# Fitting an antibody to a beta-strand repeat

Exposed beta strands pose a chemical problem: their backbone groups and short polar side chains are well served by water, so a binder must replace those hydrogen bonds while finding nonpolar surface to bury. The target here is an autotransporter-associated beta strand repeat-containing protein from Enterobacterales, possibly a single domain of it, and the binder is an antibody Fv. All structures and binding outcomes below are computed, not measured.

Target: QALGTSTLVTTGSVVDYAAGVDIANTIVIQSNTTQFQVLSGTATQTGQVQESGGARPLEKIGDGTLIVHQLSNSGTTTVSAGTLQ

Starting antibody: VH: QVQLVQSGAEVKKPGSSVKVSCKASGGTFSDYAYSWVRQAPGQGLEWMGGIIPIYGKANYAQKFQGRVTITADESTSTAYMELSSLRSEDTAVYYCAREGYIIGGIIIYSFDESVIWGQGTTVTVSS VL: QSALTQPASVSASPGQSITISCTGTSSDIGRFYPVSWYQQHPGKAPKLLIFDVNQRSSGVSHRFSGSKSGNTASLTISGLQAEDEADYYCASYRGDRRYVFGTGTKVTVL

Folding the sequences together gives this model.
């Protein structure tokens, strides 16, 4: 598992951001069941979001806003609630 | 390696409360999220709620809102579940599970190989 | 809140294959929701068999496989053996930090 600025790999995960955080870790989507959640407020993913093992879909959930600097998955990105920038 | 050790069996009267402990050993308590799940005799598993100890956040299944309180004590690496106003249908085995991983300001919830379960605590509510 | 629906029991002879279904609403077990399957022998805590719909946990026999179509997940046990006699539960992790468990299926090996 990741420490500091290390790479985070999702394997059927909900990645839940606390309001006001700025996350520099690289995230590698390695499953088709990845959700990014911001329940309230705004969070920032400054680290890259990458994929492995094929085109990976991503769902944004929660009423808050996630700001993503570099979103590189090639599967469908679905925003089910709130805002993804 | 990492184990979750729960408190021993309890016999309680209707209307009373029970508090079950779940001590994490062999690992770092505050890097994880914990859940409580119960199983009544002959029935399926039922999620009660969970806690994120480092953030002090607890959330509860609607069925248990108002009767369950989930807390954590980082200094003793122990999570607690307290269920009040006990009824006979609360007779069950109560399990804790370590399920989420916390990194900085994010929580990664995965139901994968990293989930660890406690041994279970039998609570009997006799009327 | 809602439990995922599983058949109450399934039985078969050694060597046969069985499939256990797990069905719910899209808000409980929809497209992006990871699904896990647990095996539980009497008196023991649940043991993870399958996670993320179709990934076997370490040390789990290749006889166990998982799949999902629409709002229904399935666990298949091929080459049924006596030690497979147990209760089986699906679980879905909803994105609001809540679990939904299946009602459970008792597998009997004849």
């Amino acid at each position: 598992q990741a420490l500091g600025t290390s790479t985070l790999v999702t394997t059927g995960s909900v990645v839940d951001y606390a309001a006001g955080v700025d996350i520099a870790n690289t995230i590698v989507i390695q499953s088709n069941t990845t959700q990014f959640q911001v329940l309230s407020g705004t969070a920032t993913q400054t680290g890259q979001v990458q994929e492995s093992g094929g085109a990976r879909p991503l769902e944004k959930i929660g009423d808050g806003t996630l700001i993503v600097h570099q979103l590189s998955n090639s599967g469908t990105t679905t925003v089910s609630a709130g805002t993804l920038q | 390696q990492v184990q979750l050790v729960q408190s021993g069996a309890e016999v309680k009267k209707p209307g009373s409360s029970v508090k079950v402990s779940c001590k994490a050993s062999g690992g770092t308590f505050s890097d994880y999220a914990y859940s409580w799940v119960r199983q009544a005799p002959g029935q399926g598993l039922e999620w009660m709620g969970g806690i994120i100890p480092i953030y002090g956040k607890a959330n509860y299944a609607q069925k248990f809102q108002g009767r369950v309180t989930i807390t954590a004590d980082e200094s003793t690496s122990t999570a607690y579940m307290e269920l009040s106003s006990l009824r006979s249908e609360d007779t069950a085995v109560y399990y804790c599970a370590r399920e989420g991983y916390i990194i900085g300001g994010i929580i990664i919830y995965s139901f994968d190989e990293s989930v660890i379960w406690g041994q279970g605590t039998t609570v009997t509510v006799s009327s | 809140q809602s439990a995922l629906t599983q058949p109450a029991s399934v039985s078969a002879s050694p060597g046969q294959s069985i499939t256990i279904s797990c069905t719910g609403t899209s808000s409980d077990i929809g497209r992006f929701y990871p699904v896990s399957w647990y095996q539980q022998h009497p008196g023991k805590a649940p043991k993870l068999l399958i996670f993320d719909v179709n990934q076997r946990s370490s040390g789990v026999s290749h006889r166990f496989s998982g799949s999902k179509s629409g709002n229904t997940a399935s666990l298949t046990i091929s080459g049924l053996q006596a030690e497979d006699e147990a209760d089986y539960y699906c679980a879905s992790y909803r994105g609001d930090r809540r679990y939904v468990f299946g009602t459970g299926t008792k597998v009997t090996v004849l």

Numbering is sequential along each chain. Each step modifies the parent sequence, meaning the best design so far.

## Step 1: Heavy-chain Y55→M, I107→V; light-chain D96→N

Heavy-chain Y55 (CDR-H2) has no lasting contact, while I107 (CDR-H3) pairs backbones with target D16. Light-chain D96 (CDR-L3) grazes target Q37. Would you expect these replacements to destabilise the complex?

Result: No, predicted stability is about the same, and the parent sequence stays. M55 grazes target A18, and N96 grazes target Q37 and L39. V107 keeps the hydrogen bond, which involves no side-chain atoms.

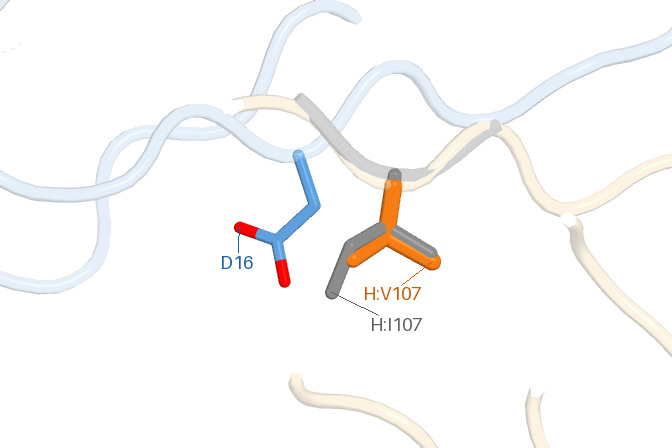
Heavy-chain I107→V beside target D16, with the old side chain gray, the new orange and the target blue. In every panel, a dashed line is a polar contact in that particular model; a bond that most other predictions lack is treated as absent in the text.

## Step 2: Heavy-chain I107→L, S110→N, F111→L

In CDR-H3, I107 bonds to target D16, S110 brushes target G12 and S13, and F111 brushes target G12. Could these replacements tighten the hold?

Result: No, the modelled hold is looser. L107 keeps the bond, but N110 only skims target T11 and L111 loses contact. Weaker packing around target G12 and D16 may be responsible.

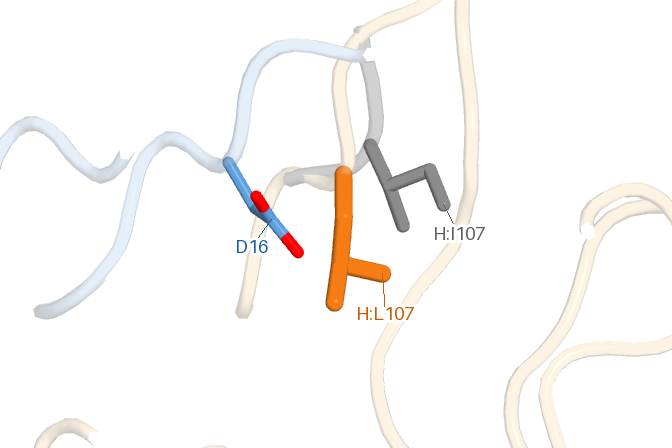
Heavy-chain I107→L beside target D16.

## Step 3: Heavy-chain Y55→M, I107→V; light-chain P34→L

The heavy-chain pair from step 1 returns, alongside a change at light-chain P34 (CDR-L1), which rests on target G12 and T33. If the binder carried all three, would binding strengthen?

Result: Yes, it is predicted to strengthen, and this becomes the parent sequence. The pose shifts: L34 meets target S13 and V14, M55 settles on target A18, and V107 keeps its bond. Light-chain R31 gains polar contacts, while heavy-chain Y109 trades its backbone bond with target V14 for a hydrogen bond to target D16. Comparison with step 1 suggests leucine's longer reach matters, although that variant also carries light-chain D96→N.

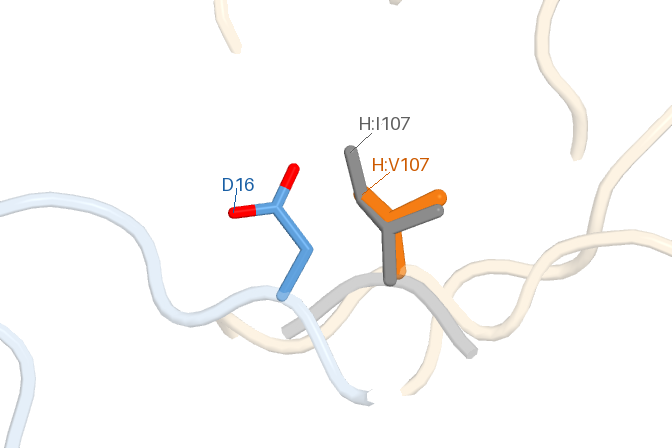
Heavy-chain I107→V next to target D16.

## Step 4: Heavy-chain I102→G; light-chain R31→T

Heavy-chain I102 (CDR-H3) has no lasting contact. Light-chain R31 (CDR-L1) makes a backbone hydrogen bond to target Q35 and a salt bridge with target E59. Does this pair make a better binder?

Result: Yes, by prediction, and both replacements carry forward. G102 stays off the target, and T31 only grazes target N32 and T33. However, heavy-chain Y109 regains its backbone bond with target V14, and light-chain F32 settles against target T33 and Q35. Better loop seating may outweigh the lost salt bridge and some lost packing.

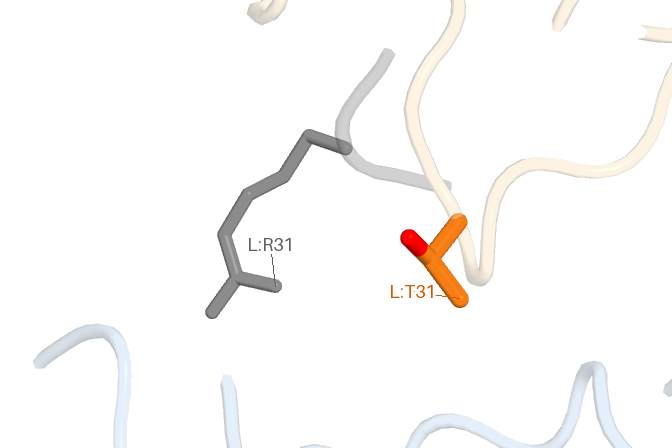
Light-chain R31→T, with the old binder overlaid on the new pose.

## Step 5: Heavy-chain D31→N, M55→Y, G105→A

D31 (CDR-H1) lies off the interface, M55 covers target D16, Y17 and A18, and G105 (CDR-H3) pairs backbones with target A18. Would swapping the parent sequence for this variant improve our hit?

Result: No, it is a large predicted setback. A105 keeps the bond, but neither N31 nor Y55 holds a contact. Losing methionine's flexible packing is a plausible cause, and alanine may also strain the loop.

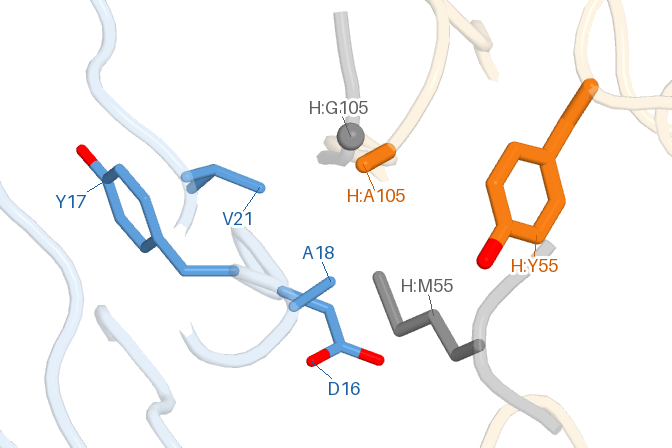
Heavy-chain G105→A and M55→Y with target D16, Y17, A18 and V21.

## Step 6: Heavy-chain I108→F; light-chain Y33→K, R97→S

Heavy-chain I108 (CDR-H3) sits against target L8 and V15. Light-chain Y33 (CDR-L1) skims target Q35 and E59, while R97 (CDR-L3) salt-bridges target D16 and leans on target L39. Quick question: does binding improve?

Result: No, computed binding is much worse. F108 packs only against target V15, K33 remains marginal, and S97 cannot form the salt bridge. Lost charge pairing and packing probably both contribute.

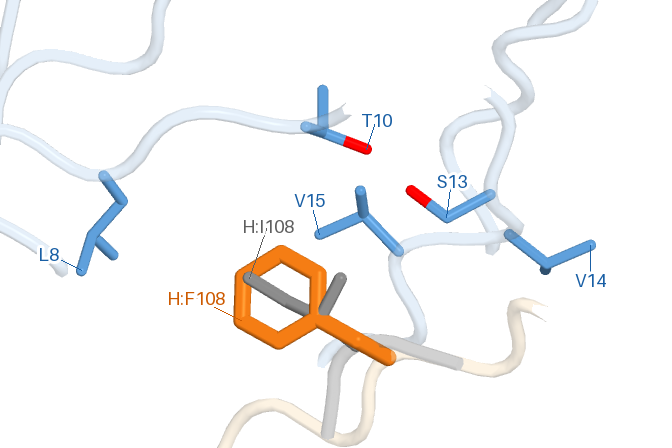
Heavy-chain I108→F with target L8, S13 and V15.

## Step 7: Light-chain Y33→H, R94→K, D96→N

Y33 skims target Q35 and E59, and R94 (CDR-L3) has no lasting contact. D96 makes a backbone hydrogen bond to target Q37 and rests on target L39. Would you expect these replacements to destabilise the complex?

Result: No, the complex is predicted to be stabilised, and this becomes the parent sequence. N96 keeps both contacts, while H33 and K94 hold none, so contacts do not explain the gain. Removing a negative charge might ease burial at light-chain position 96, though step 1 includes that replacement without a net benefit.

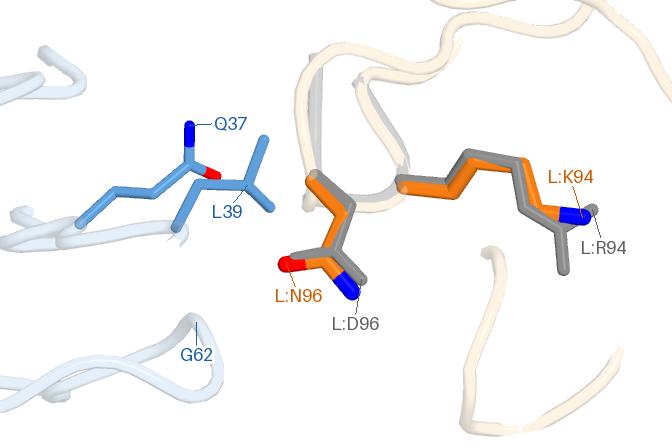
Light-chain D96→N and R94→K with target Q37, L39 and G62.

## Step 8: Heavy-chain I108→F, F111→Y; light-chain Y93→R

Heavy-chain I108 contacts target L8 and V15, and F111 grazes target V14. Light-chain Y93 (CDR-L3) covers that valine and hydrogen-bonds to target Q37. Could these replacements tighten the hold?

Result: No, the predicted hold is far looser. F108 adds target S13 and Y111 brushes target T11, but R93 only grazes target V14, and light-chain R97 loses its salt bridge. A charged arginine probably covers valine less well than an aromatic ring does.

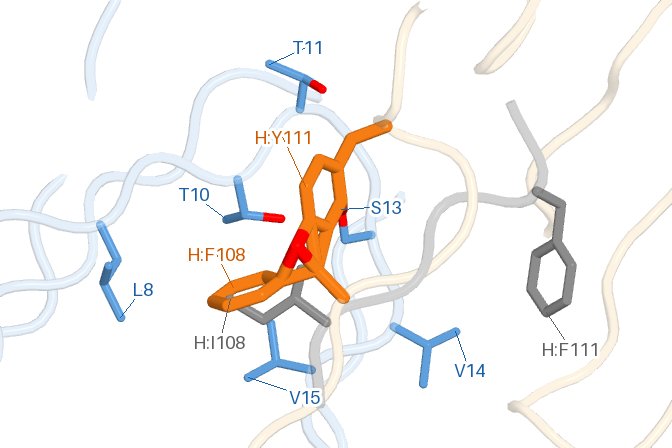
Heavy-chain I108→F and F111→Y with target L8, T11, S13, V14 and V15.

## Step 9: Light-chain G95→A, R97→Y

G95 (CDR-L3) lightly touches target Q37 and I61, and R97 engages target D16 and L39. If the binder carried this pair, would binding strengthen?

Result: No, it is predicted to weaken. A95 adds no contacts, and Y97 merely brushes target Q37. Neutral tyrosine cannot replace the salt bridge, which is the likely cost.

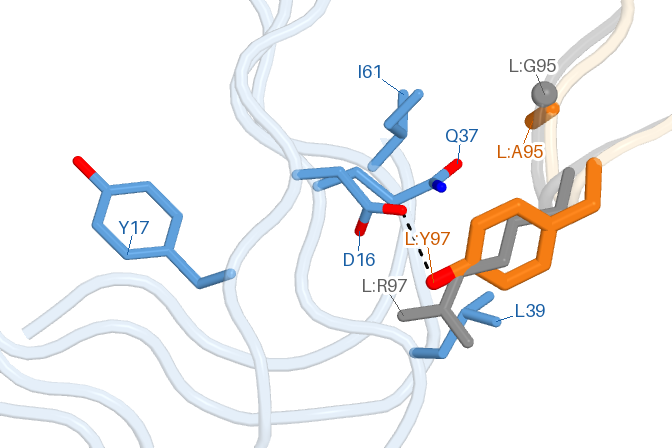
Light-chain R97→Y and G95→A with target D16, Q37, L39 and I61.

## Step 10: Heavy-chain I103→L; light-chain L34→T

Heavy-chain I103 (CDR-H3) skims target L3, L8, I23 and N25. Light-chain L34 lies against target G12 and S13. Does this pair make a better binder?

Result: No, a much worse one by prediction. L103 packs against target L3 and L8, but T34 only grazes target G12 and T33, and heavy-chain Y109 and S110 each lose a hydrogen bond. Shorter, polar threonine may leave this region poorly supported.

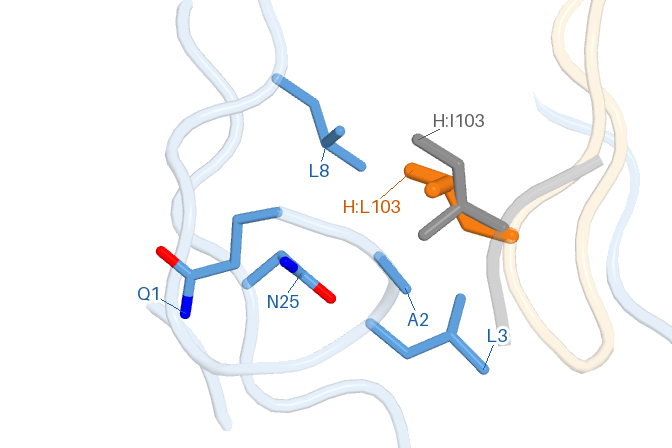
Heavy-chain I103→L with target A2, L3, L8 and N25.

## Step 11: Heavy-chain V107→A, Y109→W

V107 pairs backbones with target D16, and Y109 (CDR-H3) with target V14. The tyrosine also covers both residues and hydrogen-bonds to target D16 and Q37. Would adopting this variant improve our hit?

Result: No, it is a large computed setback. Both backbone bonds survive, but W109 loses the bond to target Q37, and heavy-chain M55 and S110 lose contacts. Tryptophan's bulk and missing hydroxyl may matter, as may alanine's weaker preference for strands.

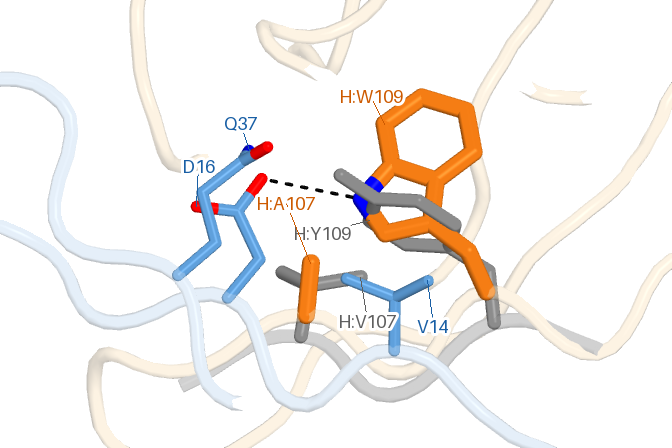
Heavy-chain Y109→W and V107→A with target V14, D16 and Q37.

## Step 12: Heavy-chain G105→S; light-chain D52→H, R97→D

Heavy-chain G105 bonds to target A18. Light-chain D52 (CDR-L2) hydrogen-bonds to target T33, and R97 salt-bridges target D16. Quick question: does binding improve?

Result: No, predicted binding falls sharply. S105 keeps its bond and adds target V21, but H52 only brushes target T11. D97 bonds to target Q37 yet brings negative charge near target D16, probably turning attraction into repulsion.

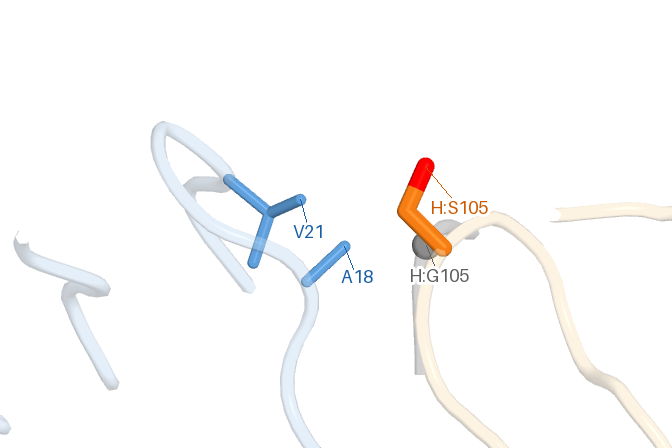
Heavy-chain G105→S with target A18 and V21.

## Step 13: Heavy-chain I108→Y; light-chain G95→P

Heavy-chain I108 rests on target L8 and V15, and light-chain G95 grazes target Q37 and I61. Would you expect this pair to destabilise the complex?

Result: Yes, severe destabilisation is predicted. Y108 hydrogen-bonds to target V9 and S13 but leaves target V15, while P95 skims target Q37. Heavy-chain Y109 and S110 lose hydrogen bonds, suggesting that the larger ring or rigid proline disturbs the existing fit.

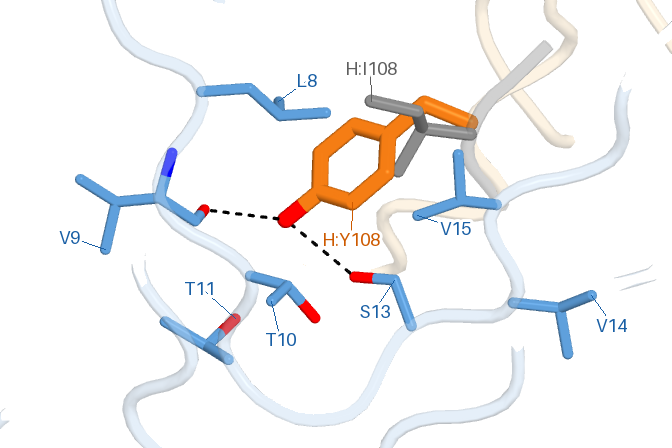
Heavy-chain I108→Y with target L8, V9, T10, S13 and V15.

## Step 14: Heavy-chain I103→L, Y109→R; light-chain F32→L

Heavy-chain I103 makes only glancing contacts, whereas Y109 engages target V14, D16 and Q37. Light-chain F32 (CDR-L1) spans target T33, Q35 and P57 through E59. Could these replacements tighten the hold?

Result: No, the modelled hold is far looser. L103 meets target L8, but R109 keeps only its backbone bond and L32 only target E59. Losing two broad aromatic surfaces is the likely reason.

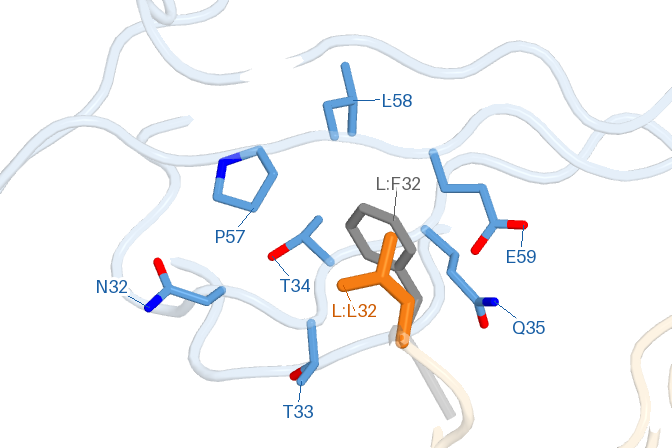
Light-chain F32→L with target T33, Q35, P57, L58 and E59.

## Step 15: Light-chain F32→Y, G95→V

F32 covers the patch around target Q35 and P57, and G95 skims target Q37 and I61. If the binder carried this pair, would binding strengthen?

Result: No, it is predicted to weaken greatly. Y32 hydrogen-bonds to target T78 but leaves target T33 and L58. V95 presses on target I61, and heavy-chain Y109 loses its bond to target Q37. Added bulk at either position may unseat the loops.

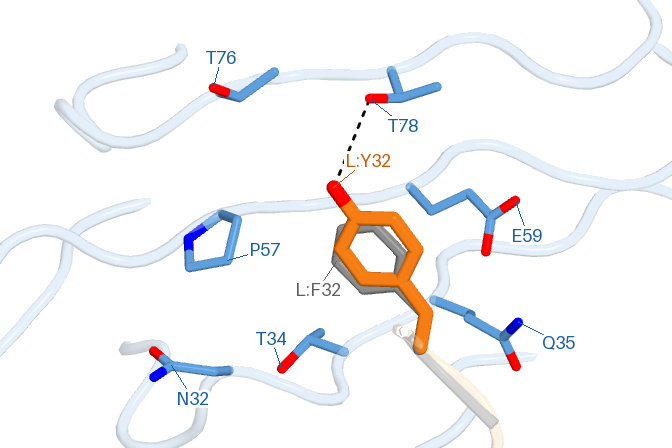
Light-chain F32→Y with target Q35, P57, E59 and T78.

## Step 16: Heavy-chain M55→L, G104→K; light-chain F32→V

Heavy-chain M55 covers target D16 through A18, and G104 (CDR-H3) brushes target V21 and I23. Light-chain F32 occupies the patch around target P57. Do these replacements make a better binder?

Result: No, the prediction is much worse. L55 keeps only target A18, K104 grazes target I23, and V32 loses contact. The branched side chains probably lack the reach of methionine and phenylalanine.

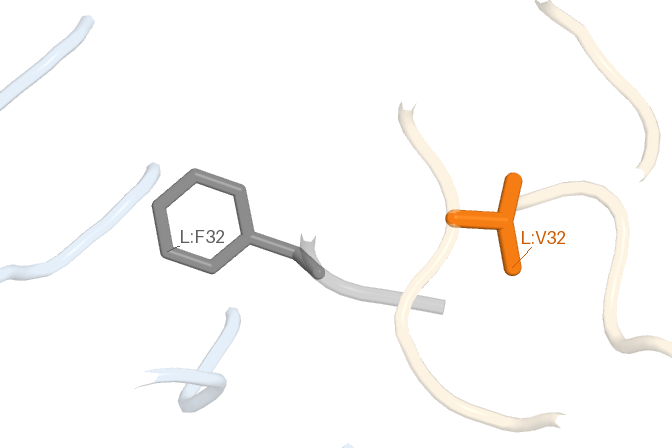
Light-chain F32→V, with the old binder overlaid on the new pose.

## Step 17: Heavy-chain V107→N, I108→S; light-chain R97→H

Heavy-chain V107 and light-chain R97 both engage target D16, while heavy-chain I108 covers target L8 and V15. Would swapping the parent sequence for this variant improve our hit?

Result: No, it is a large predicted setback. The binder cannot be placed reliably, so its new contacts are unknown. Removing nonpolar strand residues together with a positive charge plausibly undermines the interface.

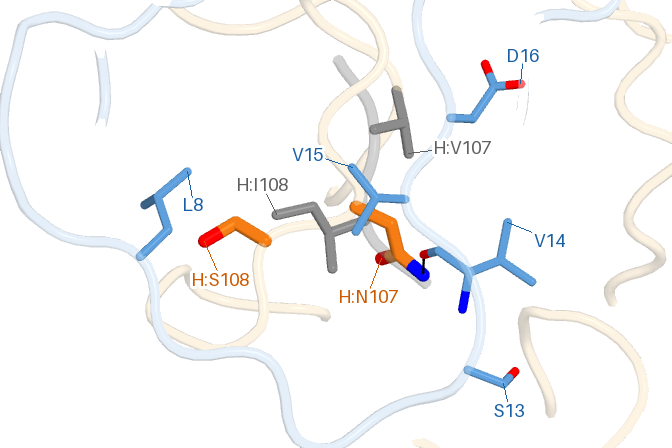
Heavy-chain I108→S and V107→N with target L8, V15 and D16.

## What this target wants from a binder

The best design comes from step 7 and is predicted to bind far better than the start. It carries heavy-chain Y55→M, I102→G and I107→V, with light-chain R31→T, Y33→H, P34→L, R94→K and D96→N.

Final antibody: VH: QVQLVQSGAEVKKPGSSVKVSCKASGGTFSDYAYSWVRQAPGQGLEWMGGIIPIMGKANYAQKFQGRVTITADESTSTAYMELSSLRSEDTAVYYCAREGYGIGGIVIYSFDESVIWGQGTTVTVSS VL: QSALTQPASVSASPGQSITISCTGTSSDIGTFHLVSWYQQHPGKAPKLLIFDVNQRSSGVSHRFSGSKSGNTASLTISGLQAEDEADYYCASYKGNRRYVFGTGTKVTVL

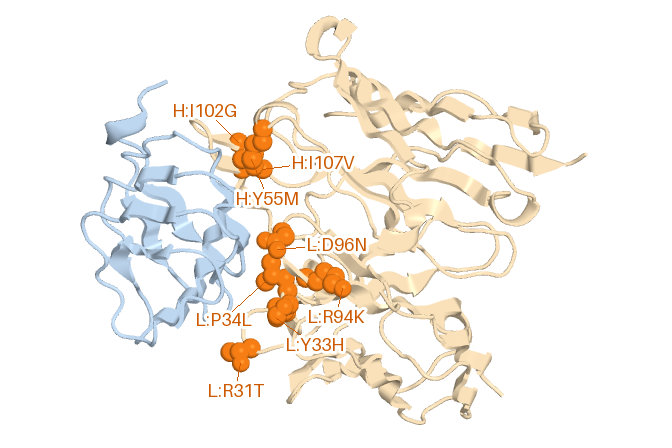
The final complex, with the target pale blue, the binder pale orange and changed side chains as orange spheres.

The predictions favor a CDR-H3 that pairs like a strand, with heavy-chain G105, V107 and Y109 bonding to the backbone of target A18, D16 and V14. Around it, they favor flexible methionine at heavy-chain 55, aliphatic side chains at 106 and 108, and the hydrogen-bonding tyrosine and serine at 109 and 110.

On the light chain, they favor phenylalanine at 32, leucine at 34, aspartate at 52, tyrosine at 93, glycine at 95, neutral asparagine at 96, and arginine at 97 facing target D16.

Variants are predicted to fare worse when they remove that arginine, put an aromatic ring at heavy-chain 108, enlarge light-chain G95, or replace light-chain F32 or heavy-chain Y109. Because the replacements come in groups, these individual preferences remain inferences. Overall, the predictions favor preserving the existing network of contacts over adding one at its expense.